Substitutions in a minibinder designed against a Roseobacteraceae DUF309 domain-containing protein

Target sequence: MTPPPAWRPPHAYVPGQTPRHADGLFDRFGFDIDDIKGSDRWGLALAFIRDGYFWEAHELLEPIWIALPEESAERRIVQGLIQMANAGLKRRMKRDKAVARLEAIAQDLLAGARGHPGKAILGLNDSEIEALWRSALHRLPQAI

Starting binder sequence (80 residues): MDEEEKERIIKQLYEYLKMKLENELDDPDEDDEKKIEKIKSAMKEFIENYVKRNPDISPKDFTSKIVKKVFKEFIKEKLQ

The two are predicted to dock like this:
Amino acid sequence: MTPPPAWRPPHAYVPGQTPRHADGLFDRFGFDIDDIKGSDRWGLALAFIRDGYFWEAHELLEPIWIALPEESAERRIVQGLIQMANAGLKRRMKRDKAVARLEAIAQDLLAGARGHPGKAILGLNDSEIEALWRSALHRLPQAI
Amino acid sequence: MDEEEKERIIKQLYEYLKMKLENELDDPDEDDEKKIEKIKSAMKEFIENYVKRNPDISPKDFTSKIVKKVFKEFIKEKLQ
């Protein structure tokens, strides 16, 4: 298992709160459609969700998502992770209505992985998906 | 391409735009012209990738009627 790149953006982008990143910042992180789970872009996207770089995780995941077949379980999982990242970003923007909508969408998309308990899709099993949920949706600053 | 297939593509394109542009269209620092350009660019990207995955479909199968329908409905929902 290749560890993800250690690099992180200079800050997490939150619209209206922090500066936009330069164009092309993530272009150097590629993926191989035949080995997505082993790709730098994939590993970095998961690390960004864990570390709260939600806008950036969306940007990393989108080229992977659009490259996958539209009815594949893999595309459904990637779409769910993008919406998880979107929910995390909206929570930092204190957009509670958007958070609730995006969480529901993400949960529906990720339920497909639960159809085969214990089976990994793109290297993610049910417990790993749940851990990402906890990082993205339940560790945000609205604690207490 | 039959009507059922067209409706499926329209739904997919609409959902793609909603997801891809979730964070772009509510940015308070961008004017509507730039947001419209992002919508058009995203639609073009969707069509290009769809054709790559579906070699029996050409860009001509995405008639102006399909594209205009999605664009008009998405603008109405997101930029009103």

The site on the target is mostly helical. It includes a hydrophobic patch around W65 and I66, the acidic residues E59, E62 and E70, and a basic region formed by K90, R95 and R101. The binder meets it with helix 1, the following loop, and helix 2 with the loop beyond. All structures and binding effects described here come from computation rather than measurement. Each mutant is built on and compared with the reference, the best design up to that point.

Versus the starting design, the E15I/K20H/E45K mutant is predicted to be the stronger binder. In helix 1, E15 has no stable contact, whereas I15 lies against the target's W65. H20 stays against the target's E62, exchanging the lysine's salt bridge for a hydrogen bond. In helix 2, K45 removes a negative charge near that same E62, although it only grazes it. Added hydrophobic contact and reduced repulsion are both plausible causes, but their shares cannot be separated. This mutant becomes the reference.

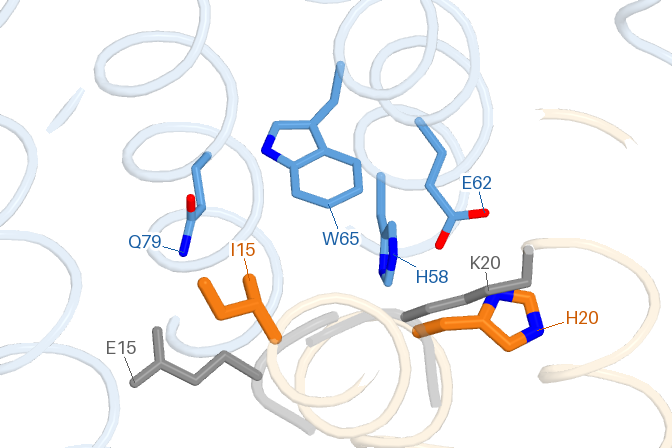
Binder substitutions K20H and E15I near target H58, E62, W65 and Q79, with old side chains in gray, new ones in orange and target residues in blue. In every panel, a dashed line is a polar contact in that particular model; the text follows the consensus of the predictions, so the two can differ.

When E22D is introduced, the modelled complex is weaker. Near the end of helix 1, E22 rests against the target's N86, K90 and L102. Aspartate keeps the salt bridge to target R101 and the backbone hydrogen bond to K90 but loses this packing, and the binder's N23 loses its hydrogen bond to K90. Glutamate's extra methylene therefore seems to matter even with the charge conserved, and E22 stays.

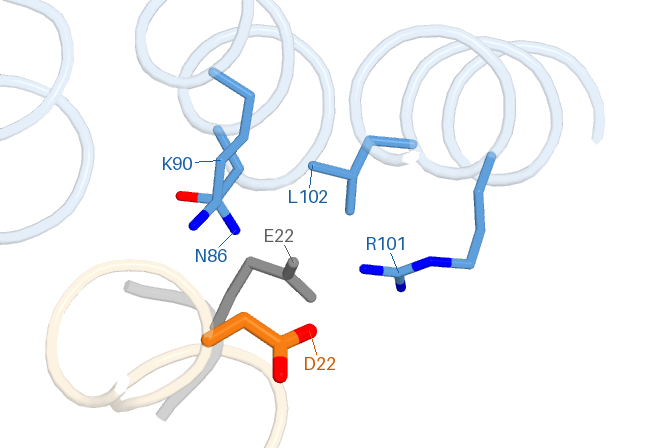
Binder substitution E22D beside target N86, K90, R101 and L102.

In the N49H mutant, the predicted interaction is strengthened. The asparagine in helix 2 contacts only the target's I66, while histidine reaches P63 as well, probably because its flat ring covers more of this nonpolar surface. The binder's Y16 also regains contacts with target E62 and I66, and its M19 gains a backbone hydrogen bond to target H58. N49H is carried forward.

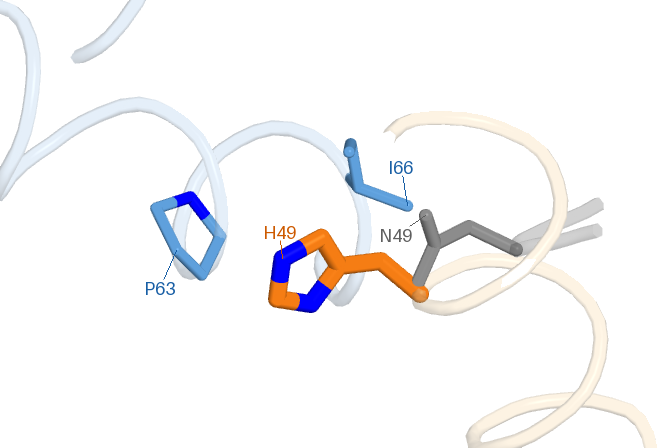
Binder substitution N49H beside target P63 and I66.

In the computational screen, I15M/N23I/E24K is predicted to weaken binding. M15 lies against the target's W65, as isoleucine does. In the loop, I23 makes nonpolar contacts with target W55, H58, N86 and L89 but cannot form the asparagine's hydrogen bonds to N86 and K90. K24 trades a salt bridge with target R20 for one with E59. The lost hydrogen bonds may outweigh the new packing, though no substitution is isolated. The reference is unchanged.

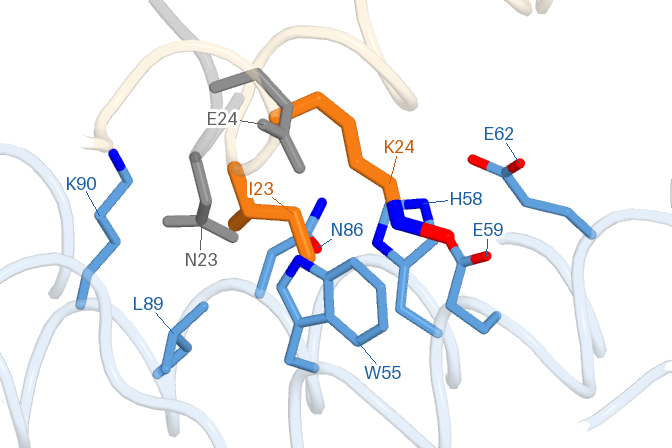
Binder substitutions N23I and E24K among target W55, H58, E59, E62, N86, L89 and K90.

The computed effect of D26W on binding is roughly neutral. The loop aspartate forms salt bridges with the target's K90 and R95, and tryptophan finds no lasting partner. The binder's N23 meanwhile loses its hydrogen bond to target N86 and gains contacts with W55. Either the salt bridges contribute little, as is common for exposed ones, or this rearrangement compensates. The reference keeps D26.

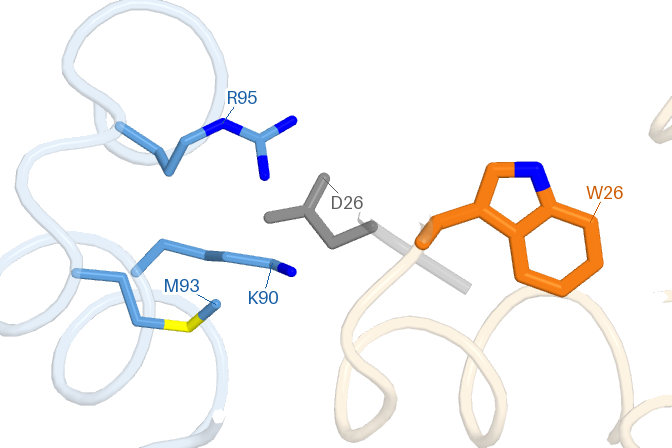
Binder substitution D26W near target K90, M93 and R95.

Checked in silico, M19F/E24L/D26N looks like a major downgrade. No reliable bound arrangement emerges, so the new contacts cannot be described. In the reference, M19 of helix 1 nestles among the target's W65, Q79 and I82, while E24 and D26 pair with basic target residues. A rigid phenyl ring may not fit where flexible methionine does, but the loop substitutions could also contribute. The mutant is discarded.

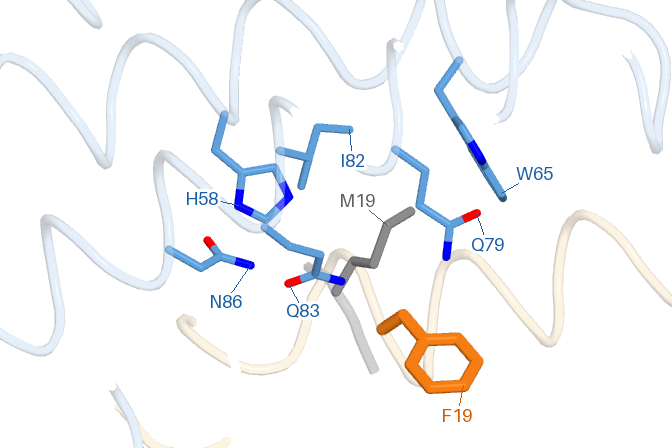
Binder substitution M19F among target H58, W65, Q79, I82, Q83 and N86.

Relative to the reference, the H20S mutant is predicted to be the weaker binder. Serine still hydrogen-bonds to the target's E62 but no longer presses against it as histidine does. This helix 1 position apparently benefits from bulk as well as a polar group, and H20 is retained.

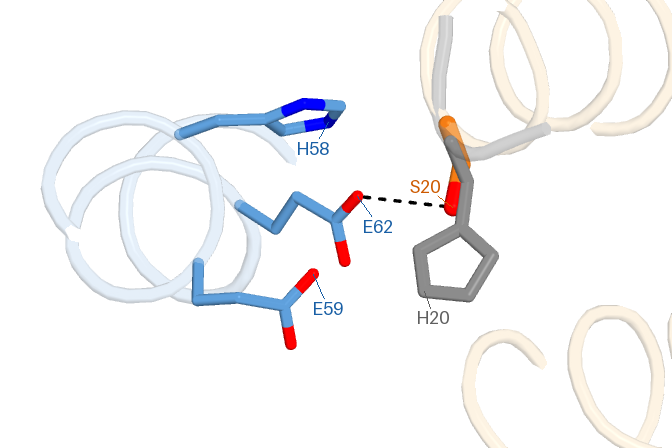
Binder substitution H20S near target H58, E59 and E62.

With E24P/D32L/R53A, the modelled complex is about as tight as before. P24 gives up the glutamate's salt bridge to target R20 and hydrogen bond to W55, which suggests that these are dispensable. Position 32 in helix 2 has no stable target contact with either side chain. In the loop after helix 2, alanine touches the target's A67 just as arginine does. None of these is adopted here.

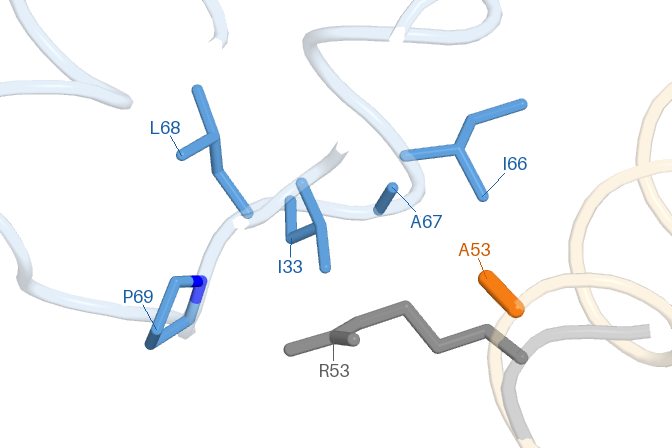
Binder substitution R53A near target I33, I66, A67, L68 and P69.

In the Q12H/F46Q/R53Y mutant, the predicted interaction is greatly weakened. The complex is too uncertain for contacts to be assigned. In the reference, Q12 of helix 1 lies against the target's E70 and hydrogen-bonds to R75, F46 of helix 2 rests on target I66, and R53 touches target A67. Placing polar glutamine against the hydrophobic patch is a plausible cause, although the other substitutions cannot be excluded. The reference stands.

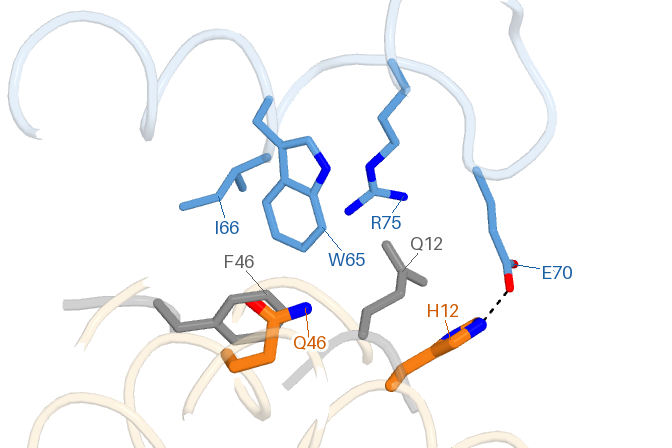
Binder substitutions Q12H and F46Q near target W65, I66, E70 and R75.

The screen predicts that E24W/H49L/Y50F weakens binding sharply. W24 loses the glutamate's contacts with target R20 and W55 and makes no stable replacement. In helix 2, L49 keeps contact with the target's I66 but loses P63, and F50 only brushes I66, where tyrosine sits firmly. Thinner coverage of this patch may contribute, but these modest changes do not clearly explain so large a drop. The mutant is set aside.

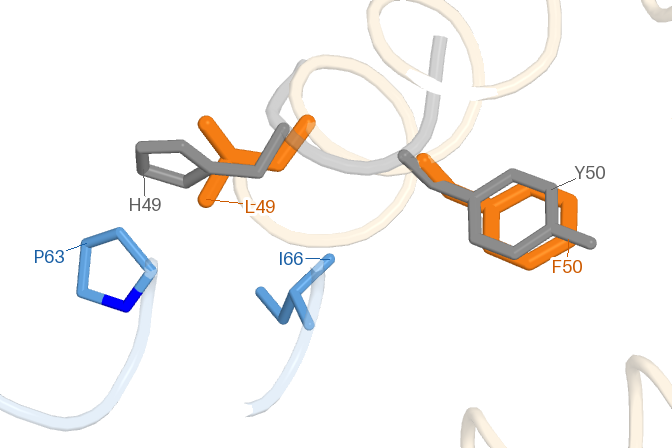
Binder substitutions H49L and Y50F beside target P63 and I66.

The expected effect of R53I is close to neutral. Isoleucine keeps the contact with the target's A67 and adds one with I66, with no evident benefit. This loop position seems to lie at the rim of the interface and to need no positive charge. The reference is kept.

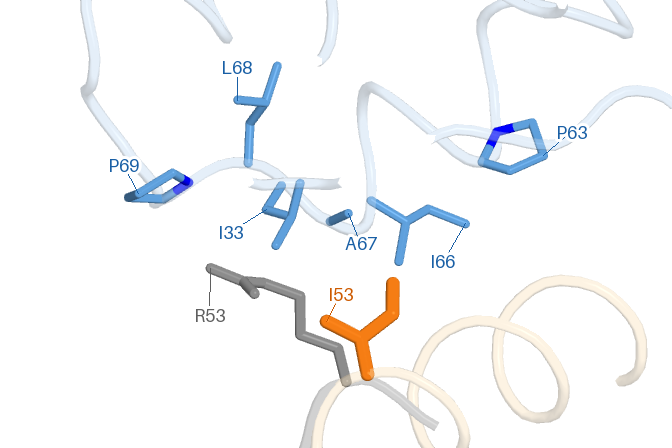
Binder substitution R53I near target I33, P63, I66, A67, L68 and P69.

Evaluated in silico, K11R/Y16F/R53A looks like an upgrade. In helix 1, K11 scarcely reaches the target's E70, whereas the longer arginine forms a salt bridge with it. F16 gives up the tyrosine's hydrogen bond to target E62, but its ring stays against E62, W65 and I66, and the binder's K45 now forms a salt bridge with E62. A53 keeps the contact with target A67. Since R53A also appears in a neutral mutant, the gain more likely comes from positions 11 and 16, which are not tested separately. All three substitutions enter the reference.

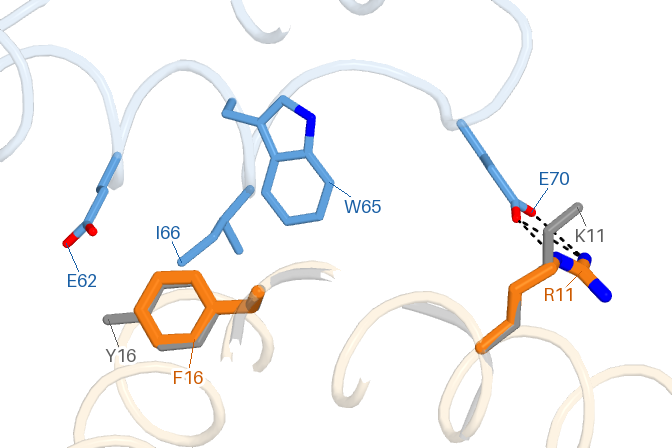
Binder substitutions Y16F and K11R near target E62, W65, I66 and E70.

Against this reference, the E22F mutant is predicted to be a far weaker binder. Phenylalanine lies against the target's K90, A98 and L102, but the salt bridge to R101, the backbone hydrogen bond to K90 and the contact with N86 all disappear. Together with E22D, this suggests that the basic region needs both the charge and the reach of glutamate. E22 stays.

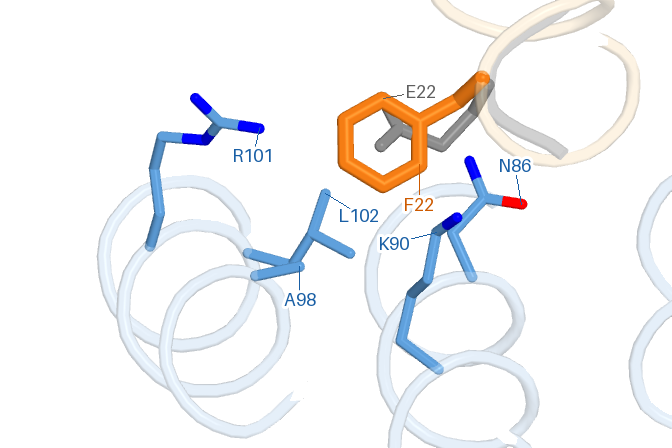
Binder substitution E22F among target N86, K90, A98, R101 and L102.

When I10S/D27E/Y50F is introduced, the modelled complex is essentially no different in strength. Position 10 in helix 1 has no stable target contact before or after, and E27 in the loop only skims the target's Y13, P15 and G16. F50 here keeps the tyrosine's contact with target I66, so the hydroxyl seems unnecessary and Y50F alone is unlikely to explain the drop with E24W/H49L/Y50F. The reference is unchanged.

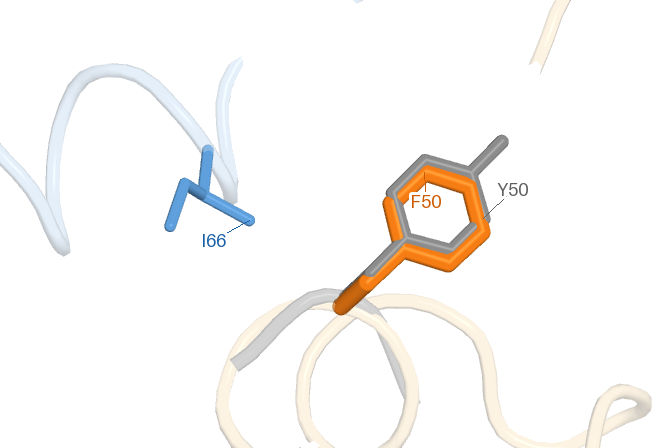
Binder substitution Y50F beside target I66.

In the D27E/S64P/I75V mutant, the predicted interaction is largely preserved. E27 again comes just within reach of the target's P15 and G16, where aspartate makes no stable contact. Positions 64 and 75 in helix 3 do not engage the target with either side chain, which fits the lack of an effect. These substitutions are not carried forward.

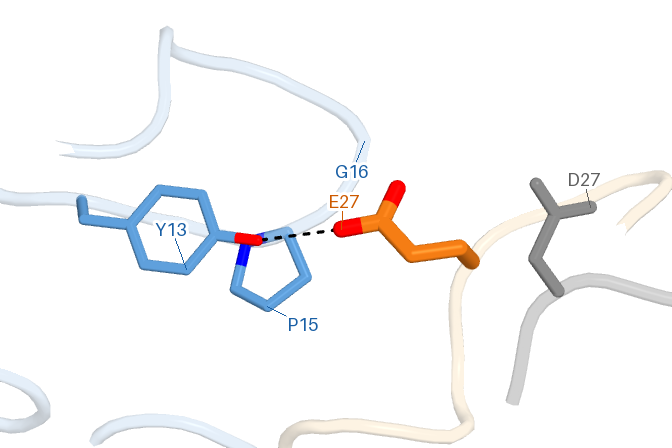
Binder substitution D27E near target Y13, P15 and G16.

In the screen, E24F/D26S/F46L is predicted to weaken binding severely. F24 loses the contacts with target R20 and W55, S26 replaces the salt bridges to target K90 and R95 with a hydrogen bond to K90, and L46 lies against target W65 and I66. The binder also shifts on the target, breaking the salt bridge from its R11 to target E70 and the contact from its M19 to target Q83. Both acidic residues are lost harmlessly in separate earlier mutants, so their joint loss, the new side chains or the smaller residue at 46 may be responsible. The mutant is not adopted.

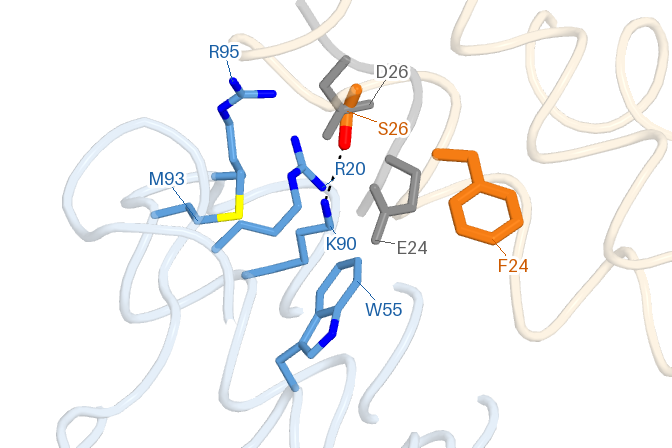
Binder substitutions D26S and E24F near target R20, W55, K90, M93 and R95.

The best design overall carries K11R, E15I, Y16F, K20H, E45K, N49H and R53A. It is predicted to bind far better than the starting design, and its interface is modelled with confidence.

Final binder sequence: MDEEEKERIIRQLYIFLKMHLENELDDPDEDDEKKIEKIKSAMKKFIEHYVKANPDISPKDFTSKIVKKVFKEFIKEKLQ

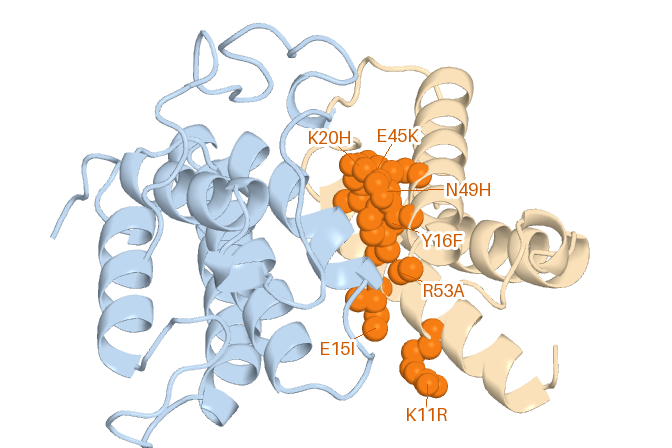
The whole final complex, with the target in pale blue, the binder in pale orange and side chains that differ from the start as orange spheres.

For this target, the predictions favor nonpolar and ring-bearing side chains over the patch around its P63, W65 and I66, supplied by the binder's I15, F16, M19, F46, H49 and Y50. They also favor complementing the target's acidic residues, with binder R11 at target E70, K45 at target E59 and E62, and H20, rather than a small serine, against E62. Binder position 22 is best served by glutamate, which reaches target R101 while lying against N86, K90 and L102. The hydrogen-bonding side chains of binder Q12 and N23 appear worth keeping. The evidence is most direct at positions 20, 22 and 49, where substitutions are tested alone.

The predictions argue against shortening binder E22 or making it aromatic. With less certainty, because other substitutions accompany them, they disfavor replacing M19 or F46, placing leucine or an aromatic residue at 24, and removing the charges at 24 and 26 together. Binder position 53 tolerates alanine and isoleucine, and the substitutions tried at 10, 27, 32, 64 and 75 bring no evident change in predicted binding.